Teaching a nanobody to cover the open face of a cupin domain

The surface covered here is a broad, mostly greasy sheet of β-strands, lined with methionine, valine, leucine and phenylalanine side chains. Loops at its rim add a histidine, a proline and a few charged groups. It belongs to a cupin type-2 domain-containing protein, a member of a family built on a small β-barrel. The binder is a nanobody that meets this face mainly with CDR1 and CDR3. All structures and all changes in binding described here are computed predictions, and none has been checked by experiment. Residues are numbered sequentially along each chain, not by an antibody scheme.

Target sequence: MTDPREELTSSDKKREELIGKVLATNDLLQYQDGTVASRMIVFKKAGTITLFAFDAGEGLSEHSAPYDAILTVTDGEADVTIEGKPFTVRAGEMIILPANKPHGVQAKKRFKMTLTMIRE
Starting nanobody: EVQLVESGGGLVQPGGSLRLSCAASGYTVDVLASGWYRQAPGKGREFVAAIRVDGGTKYADSVKGRFTISRDNSKNTVYLQMNSLRAEDTAVYYCAALDDVFLRPQYWGQGTQVTVSS

In silico complex, binder last:
Amino acid sequence: MTDPREELTSSDKKREELIGKVLATNDLLQYQDGTVASRMIVFKKAGTITLFAFDAGEGLSEHSAPYDAILTVTDGEADVTIEGKPFTVRAGEMIILPANKPHGVQAKKRFKMTLTMIRE
Amino acid sequence: EVQLVESGGGLVQPGGSLRLSCAASGYTVDVLASGWYRQAPGKGREFVAAIRVDGGTKYADSVKGRFTISRDNSKNTVYLQMNSLRAEDTAVYYCAALDDVFLRPQYWGQGTQVTVSS
């Protein structure tokens, strides 16, 4: 729907508009059919906060990162894998993805999460 | 505002080389991971290469050993060195800023055309 180039410009303005406001986290990013939507709301040298919305059947396969990442579910529930071990994370719960270990995320049903990474 | 501007595309013969550049502004390349994607006519965008904030790299199998991603933090620029180019490498190449955990694209450049043709 929106031109990717237009979205990049709009993302800068939308990020600055978020500071100092009470935000309904689940309203900041909508589900999109057949994909994983994402929106980065904080990105600094010290770390990032990214929102994700997963359509049913979607996922993010096997990845690792050099820092721990905190995965917090805000809507629905996520199937999380860490080094092959499965976990179910429900709305209101979190799990810490360990640095340098493979992990993945799968959606049996739609869910939303935040992902926080601190790089110190 | 986040902007990514690609350059360096062009026409090249099979077996040739090109170096793509991506000048980033609105953030620094030591804050987000960077990547290159490409899109051939009538096909979807496909992953080519990524470089993490810590310098670790990842490549699509189809380009391993031929393409090298790198960056220069002082110039806030990401590069793709493309060697041993083939006709199937013909595509629009897009620079992307990626989340550093899952390497998911967050911002895109406008793209630069690479054409490999005899």

In the starting model, the nanobody's F102 sits deepest in the greasy patch, among the target's L60, V105 and L115. Its V2, Y27, V31 and L32 gather around the target's F43, and its D30 forms a salt bridge with the target's K45. This design is the first reference. Each trial changes the current reference, which is replaced only when a variant is predicted to bind better.

The first trial makes the mutation Q106H in CDR3. Q106 hydrogen-bonds to the target's S38 and packs against M40. The binder bearing Q106H is predicted to perform like the reference, which stays as it was. H106 still lies against S38 and M40 but no longer hydrogen-bonds to S38. The imidazole's packing may roughly repay the lost bond.

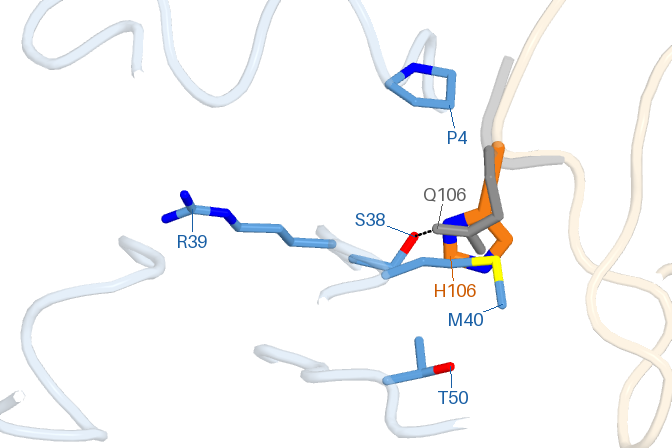
Q106H in close-up, with the old side chain in gray, the new one in orange and target residues including S38 and M40 in blue. Dashes in these pictures mark polar contacts in a single prediction; the description keeps to bonds found in a majority of the models.

Next comes R104T, also in CDR3. The R104 side chain hydrogen-bonds to the target's T35 and to the backbone of V36, and packs on V36. The R104T variant is predicted to gain affinity for the target, and it becomes the reference. T104 packs on F52 and L60 instead, while the binder's K58 gains a hydrogen bond to H63 and F102 now reaches L97. A plausible reason is that a small, uncharged side chain suits this greasy spot better than a charged one.

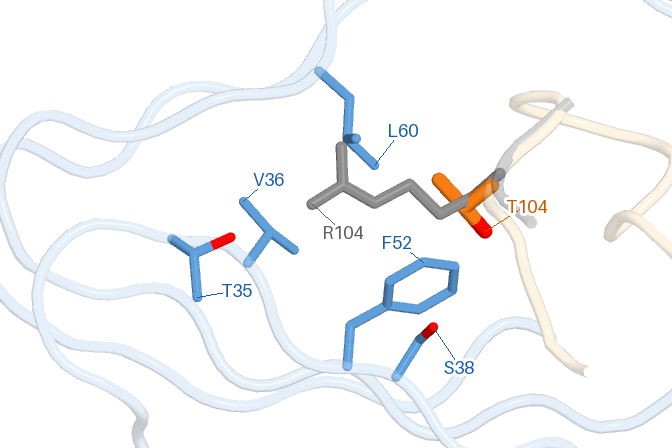
R104T in close-up, with target residues T35, V36, S38, F52 and L60.

The third trial pairs F102Q with T104D. F102 packs on the target's L60, L97, H103, V105 and L115, and its backbone hydrogen-bonds to H63. T104 rests on F52 and L60. Binding with F102Q/T104D is predicted to worsen by a wide margin, so the reference stands. The model finds no reliable placement for either new residue. Both mutations put polar groups, one of them charged, against apolar side chains, which probably costs binding, though the pair can't say which matters more.

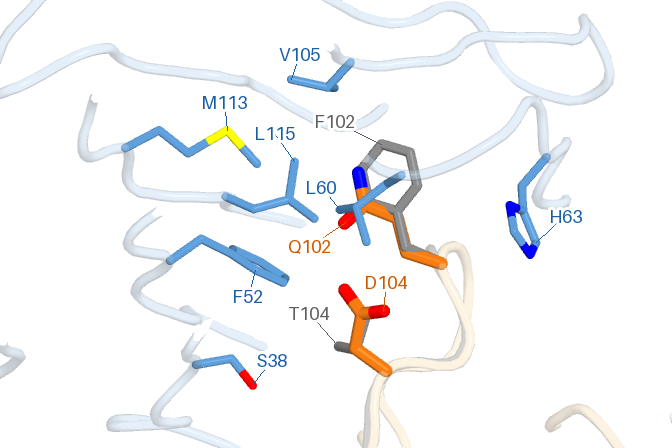
F102Q/T104D laid onto the earlier design's pose, with target residues including F52, L60, H63, V105 and L115.

Trial four joins L32Y in CDR1 to D99E in CDR3. L32 packs on the target's M40 and F43, and D99 makes only light contact with the strands nearby. L32Y/D99E against the target: predicted unfavorable, and the reference is kept. Y32 holds the contacts of L32, and E99 packs on M40, T50 and F52. Meanwhile V2 and Y27 come away from F43, and Q106 from M40. The larger side chains may disturb their neighbors, but the two effects can't be separated.

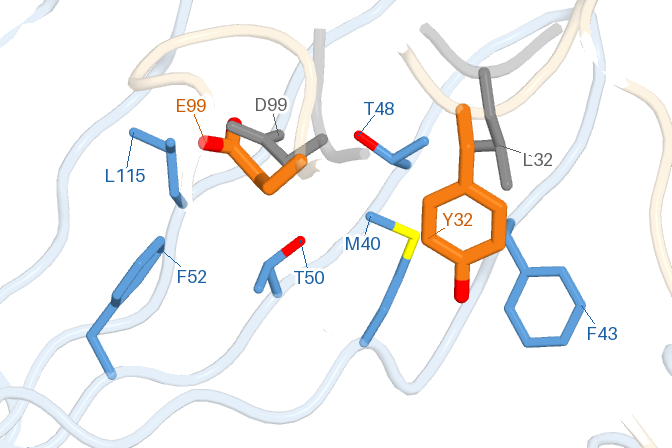
L32Y/D99E in close-up, with target residues M40, F43, T48, T50, F52 and L115.

D30P changes a CDR1 residue at the edge of the interface, where D30 forms its salt bridge with the target's K45. My read on D30P: probably a loss in predicted affinity, so the reference doesn't change. P30 has no lasting contact with the target, though the binder's Y107 picks up a hydrogen bond to R15. Proline carries no charge to pair with the lysine, which likely explains the loss.

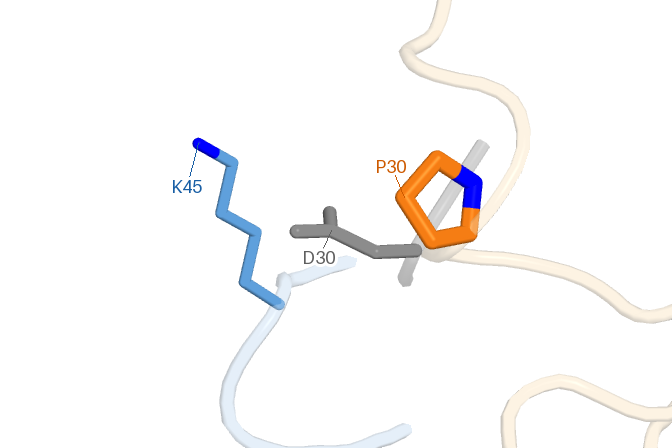
D30P in close-up, with the target's K45.

Y27D, the sixth trial, also falls in CDR1. Y27 packs its ring on the target's F43. The binder bearing Y27D is predicted to underperform the reference badly, and it is set aside. The model can't place D27 with confidence. The mutation swaps an aromatic ring for a small negative charge beside a phenylalanine, a poor match that probably accounts for the drop.

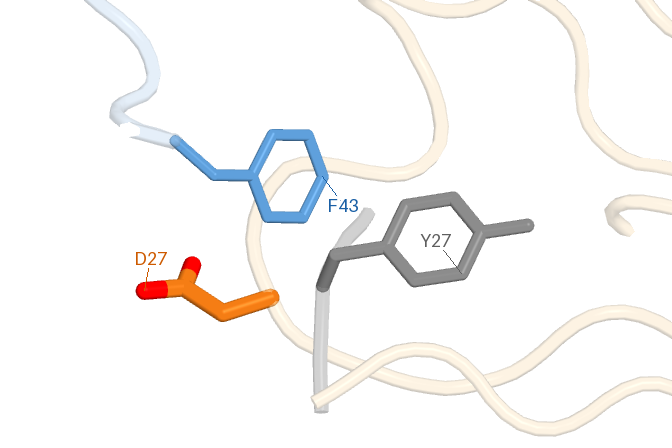
Y27D in close-up, with the target's F43.

L103Y and Y107W come together in CDR3. L103 packs on the target's H63, and Y107 on F43. The L103Y/Y107W variant is predicted to gain affinity, and both mutations enter the reference. Y103 still packs on H63, while W107 covers M40 as well as F43. Two hydrogen bonds disappear, from R52 to the backbone of S64 and from K58 to H63. The tryptophan's wider apolar surface may outweigh them, but Y103 could contribute too.

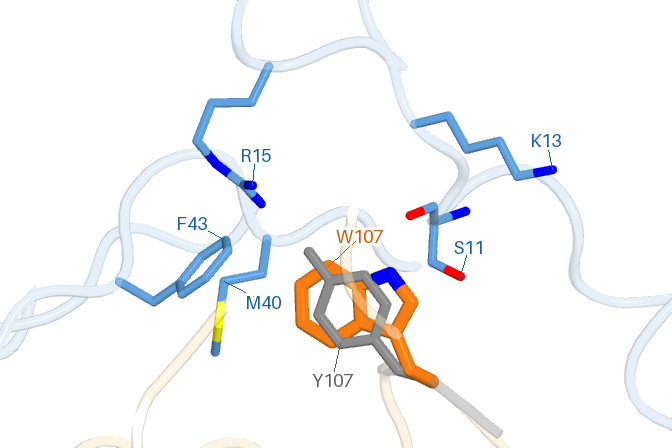
Y107W in close-up, with target residues including R15, M40 and F43.

V31I adds one carbon to a CDR1 side chain. V31 packs on the target's F43, K44 and K45, and its backbone hydrogen-bonds to R119. Binding with V31I is predicted to hold, and the reference is unchanged. I31 keeps every one of those contacts. Nearby, D100 gains contact with P66 while L32 loses F43. So small a change in an apolar side chain would be expected to matter little.

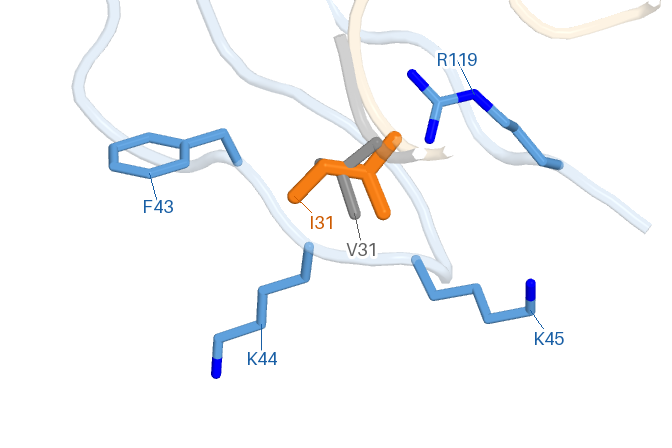
V31I in close-up, with target residues F43, K44, K45 and R119.

The ninth trial combines D30Q with F102L. D30 still holds its salt bridge with the target's K45, and F102 still fills the patch around L60, L97, H103, V105 and L115. D30Q/F102L against the target: predicted strongly unfavorable, and neither mutation is kept. Neither new side chain is placed reliably. Glutamine lacks the acid's charge and leucine lacks the aromatic ring, so either loss could contribute.

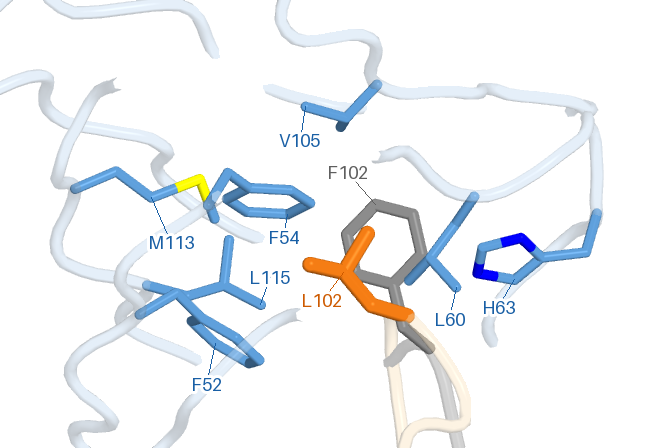
F102L in close-up, with target residues including L60, H63, V105 and L115.

D30W tests a large aromatic at the position facing the target's K45, where D30 makes the salt bridge. My read on D30W: probably a loss in predicted affinity, and the reference stays. W30 only grazes K45. V101 gains a backbone hydrogen bond to H103 and packs on it, but Q106 loses a hydrogen bond to the backbone of M40. The missing negative charge is the likeliest cause, since bulk doesn't replace it.

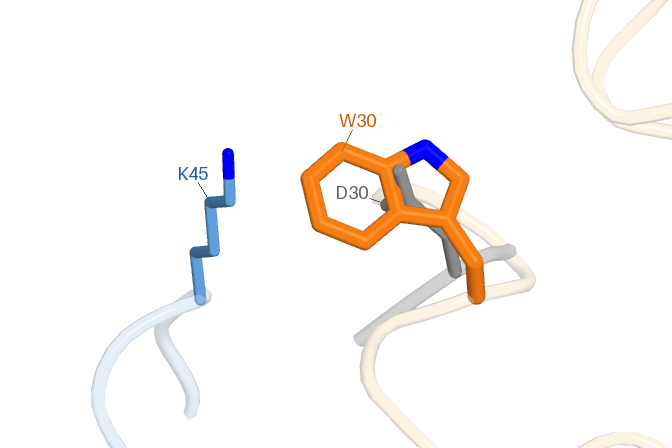
D30W in close-up, with the target's K45.

W107F trims the CDR3 tryptophan that packs on the target's M40 and F43. The binder bearing W107F is predicted to perform like the reference, so W107 remains. F107 keeps F43, gives up M40 and touches D12. A smaller aromatic seems to be enough to hold the main contact here.

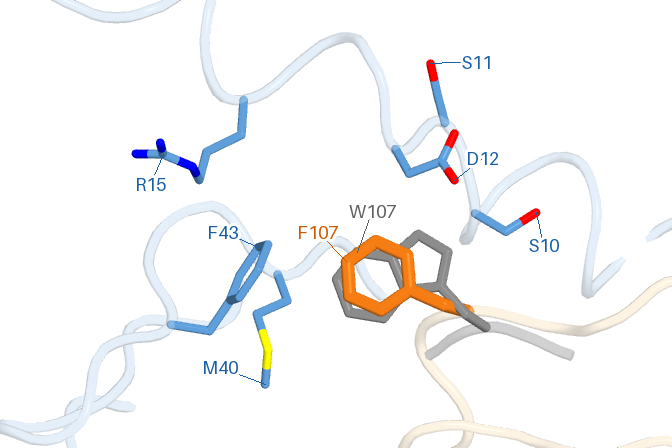
W107F in close-up, with target residues including D12, M40 and F43.

T104F returns to the CDR3 position where T104 packs on the target's F52 and L60. The T104F variant is predicted to gain affinity, and it becomes the reference. F104 keeps both contacts and adds V36 and S38. V101 gains packing and a backbone hydrogen bond at H103, and the backbone of F102 again hydrogen-bonds to H63. The larger apolar side chain probably helps by covering more of the greasy surface.

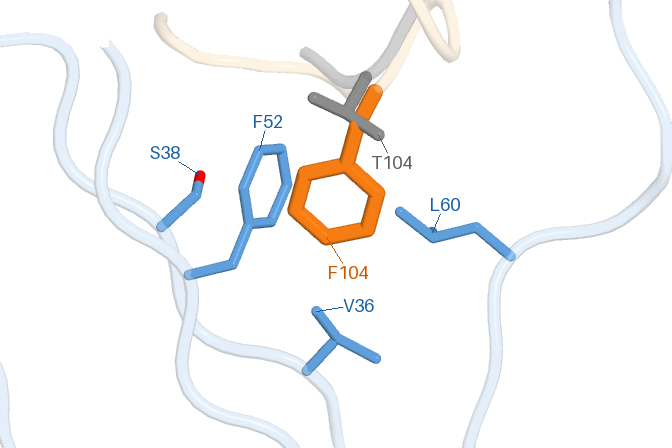
T104F in close-up, with target residues V36, S38, F52 and L60.

L32F is tried with D100Y. L32 packs on the target's M40 and F43. D100, in CDR3, hydrogen-bonds to T48, packs on M117 and forms a salt bridge with R119. Binding with L32F/D100Y is predicted to worsen sharply, and the reference is retained. The model settles on no dependable position for either residue. Losing the negative charge near R119 may be part of the reason, but L32F can't be ruled out.

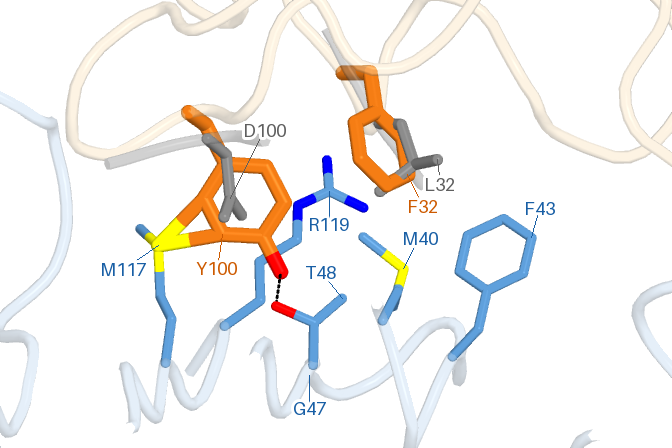
L32F/D100Y in close-up, with target residues including M40, F43, T48, M117 and R119.

Q106H is now repeated beside F104, Y103 and W107. Q106 again hydrogen-bonds to the target's S38 and packs on M40. Q106H against the target: predicted favorable this time, and H106 joins the reference. It keeps the bond to S38 and the packing on M40, and adds F52. D100 also reaches P66, and V101 reaches A65, while Y103 loses a hydrogen bond to the backbone of S64. Unlike in the first trial, the histidine adds packing without giving up its polar contact, which may explain the different result.

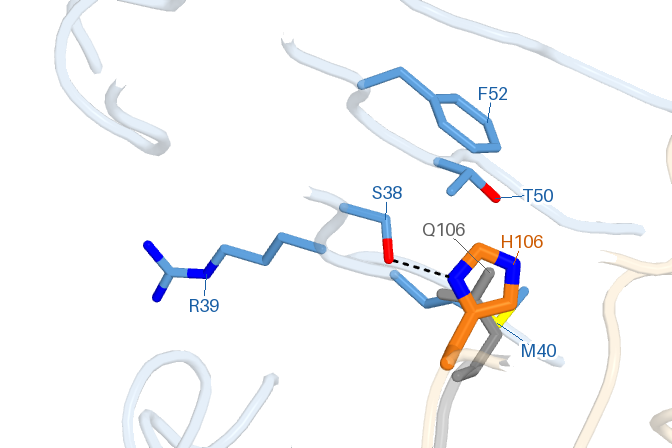
Q106H in the later reference, with target residues S38, R39, M40, T50 and F52.

Y103S and F104N are made together. Y103 packs on the target's H63, and F104 on V36, S38, F52 and L60. My read on Y103S/F104N: probably a large loss in predicted affinity, and the reference holds. S103 scarcely meets H63, and N104 keeps only F52 and L60. V101 and F102 also lose contacts, though D54 gains P66. Two aromatic rings give way to small polar groups, a likely cause that can't be divided between them.

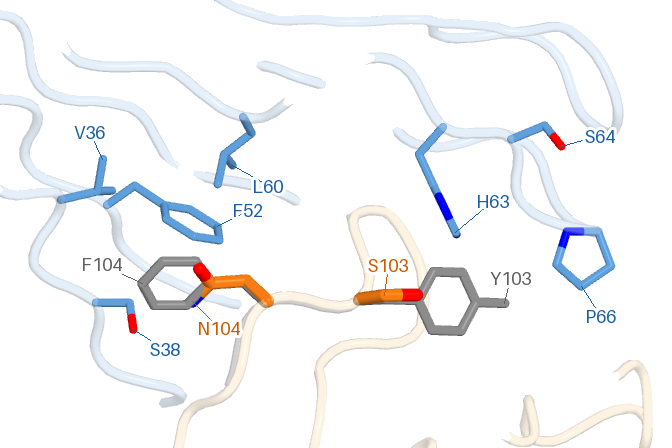
Y103S/F104N in close-up, with target residues including V36, S38, F52, L60 and H63.

The last trial is W107S. W107 packs on the target's M40 and F43. The binder bearing W107S is predicted to fall far behind the reference, and it is not adopted. S107 keeps no stable contact with the target. D100 lets go of P66 and V101 of A65, while V53 gains R119 and D54 gains P66. Serine is too small and polar to replace the apolar cover, the probable reason for the loss.

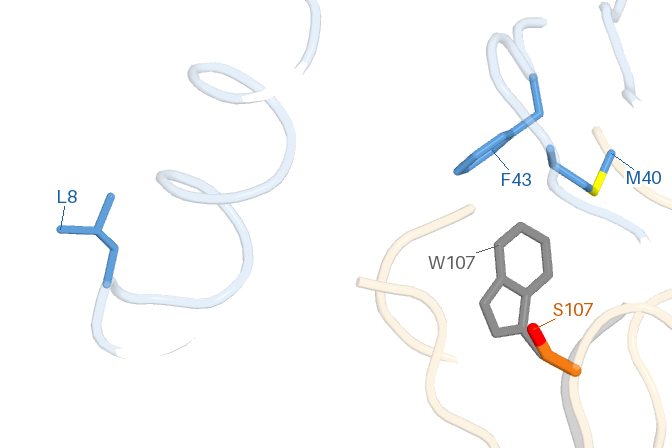
W107S in close-up, with target residues L8, M40 and F43.

The overall best is therefore the reference from the second Q106H trial. It carries L103Y/R104F/Q106H/Y107W relative to the start and is predicted to bind far better.

Final nanobody: EVQLVESGGGLVQPGGSLRLSCAASGYTVDVLASGWYRQAPGKGREFVAAIRVDGGTKYADSVKGRFTISRDNSKNTVYLQMNSLRAEDTAVYYCAALDDVFYFPHWWGQGTQVTVSS

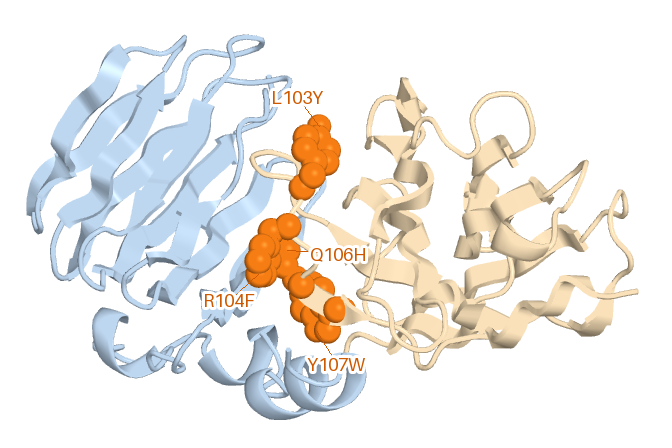
The whole final complex, with the target in pale blue, the binder in pale orange and the side chains that differ from the start as orange spheres.

What the predictions favor is a CDR3 that lays apolar and aromatic side chains across the strands. Position 104 gains from losing its charge, then from filling out to phenylalanine over V36, F52 and L60. Position 107 wants an aromatic on F43: tryptophan and phenylalanine come out alike, and serine fails. F102 looks like the central anchor, though its replacements were tried only in pairs. Y103 packs on H63, but its own share is likewise unproven. Histidine at 106 helps only in the later setting, so its value seems to depend on its neighbors.

In CDR1, position 30 should stay acidic to pair with K45, as proline and tryptophan each cost affinity on their own. Y27 should keep its ring against F43. Position 31 accepts valine or isoleucine. L32 and D100 are best left alone, with the caveat that their mutations came only in combination. Above all, the predictions advise against placing acids or small polar side chains where the binder covers F43, F52 and L60.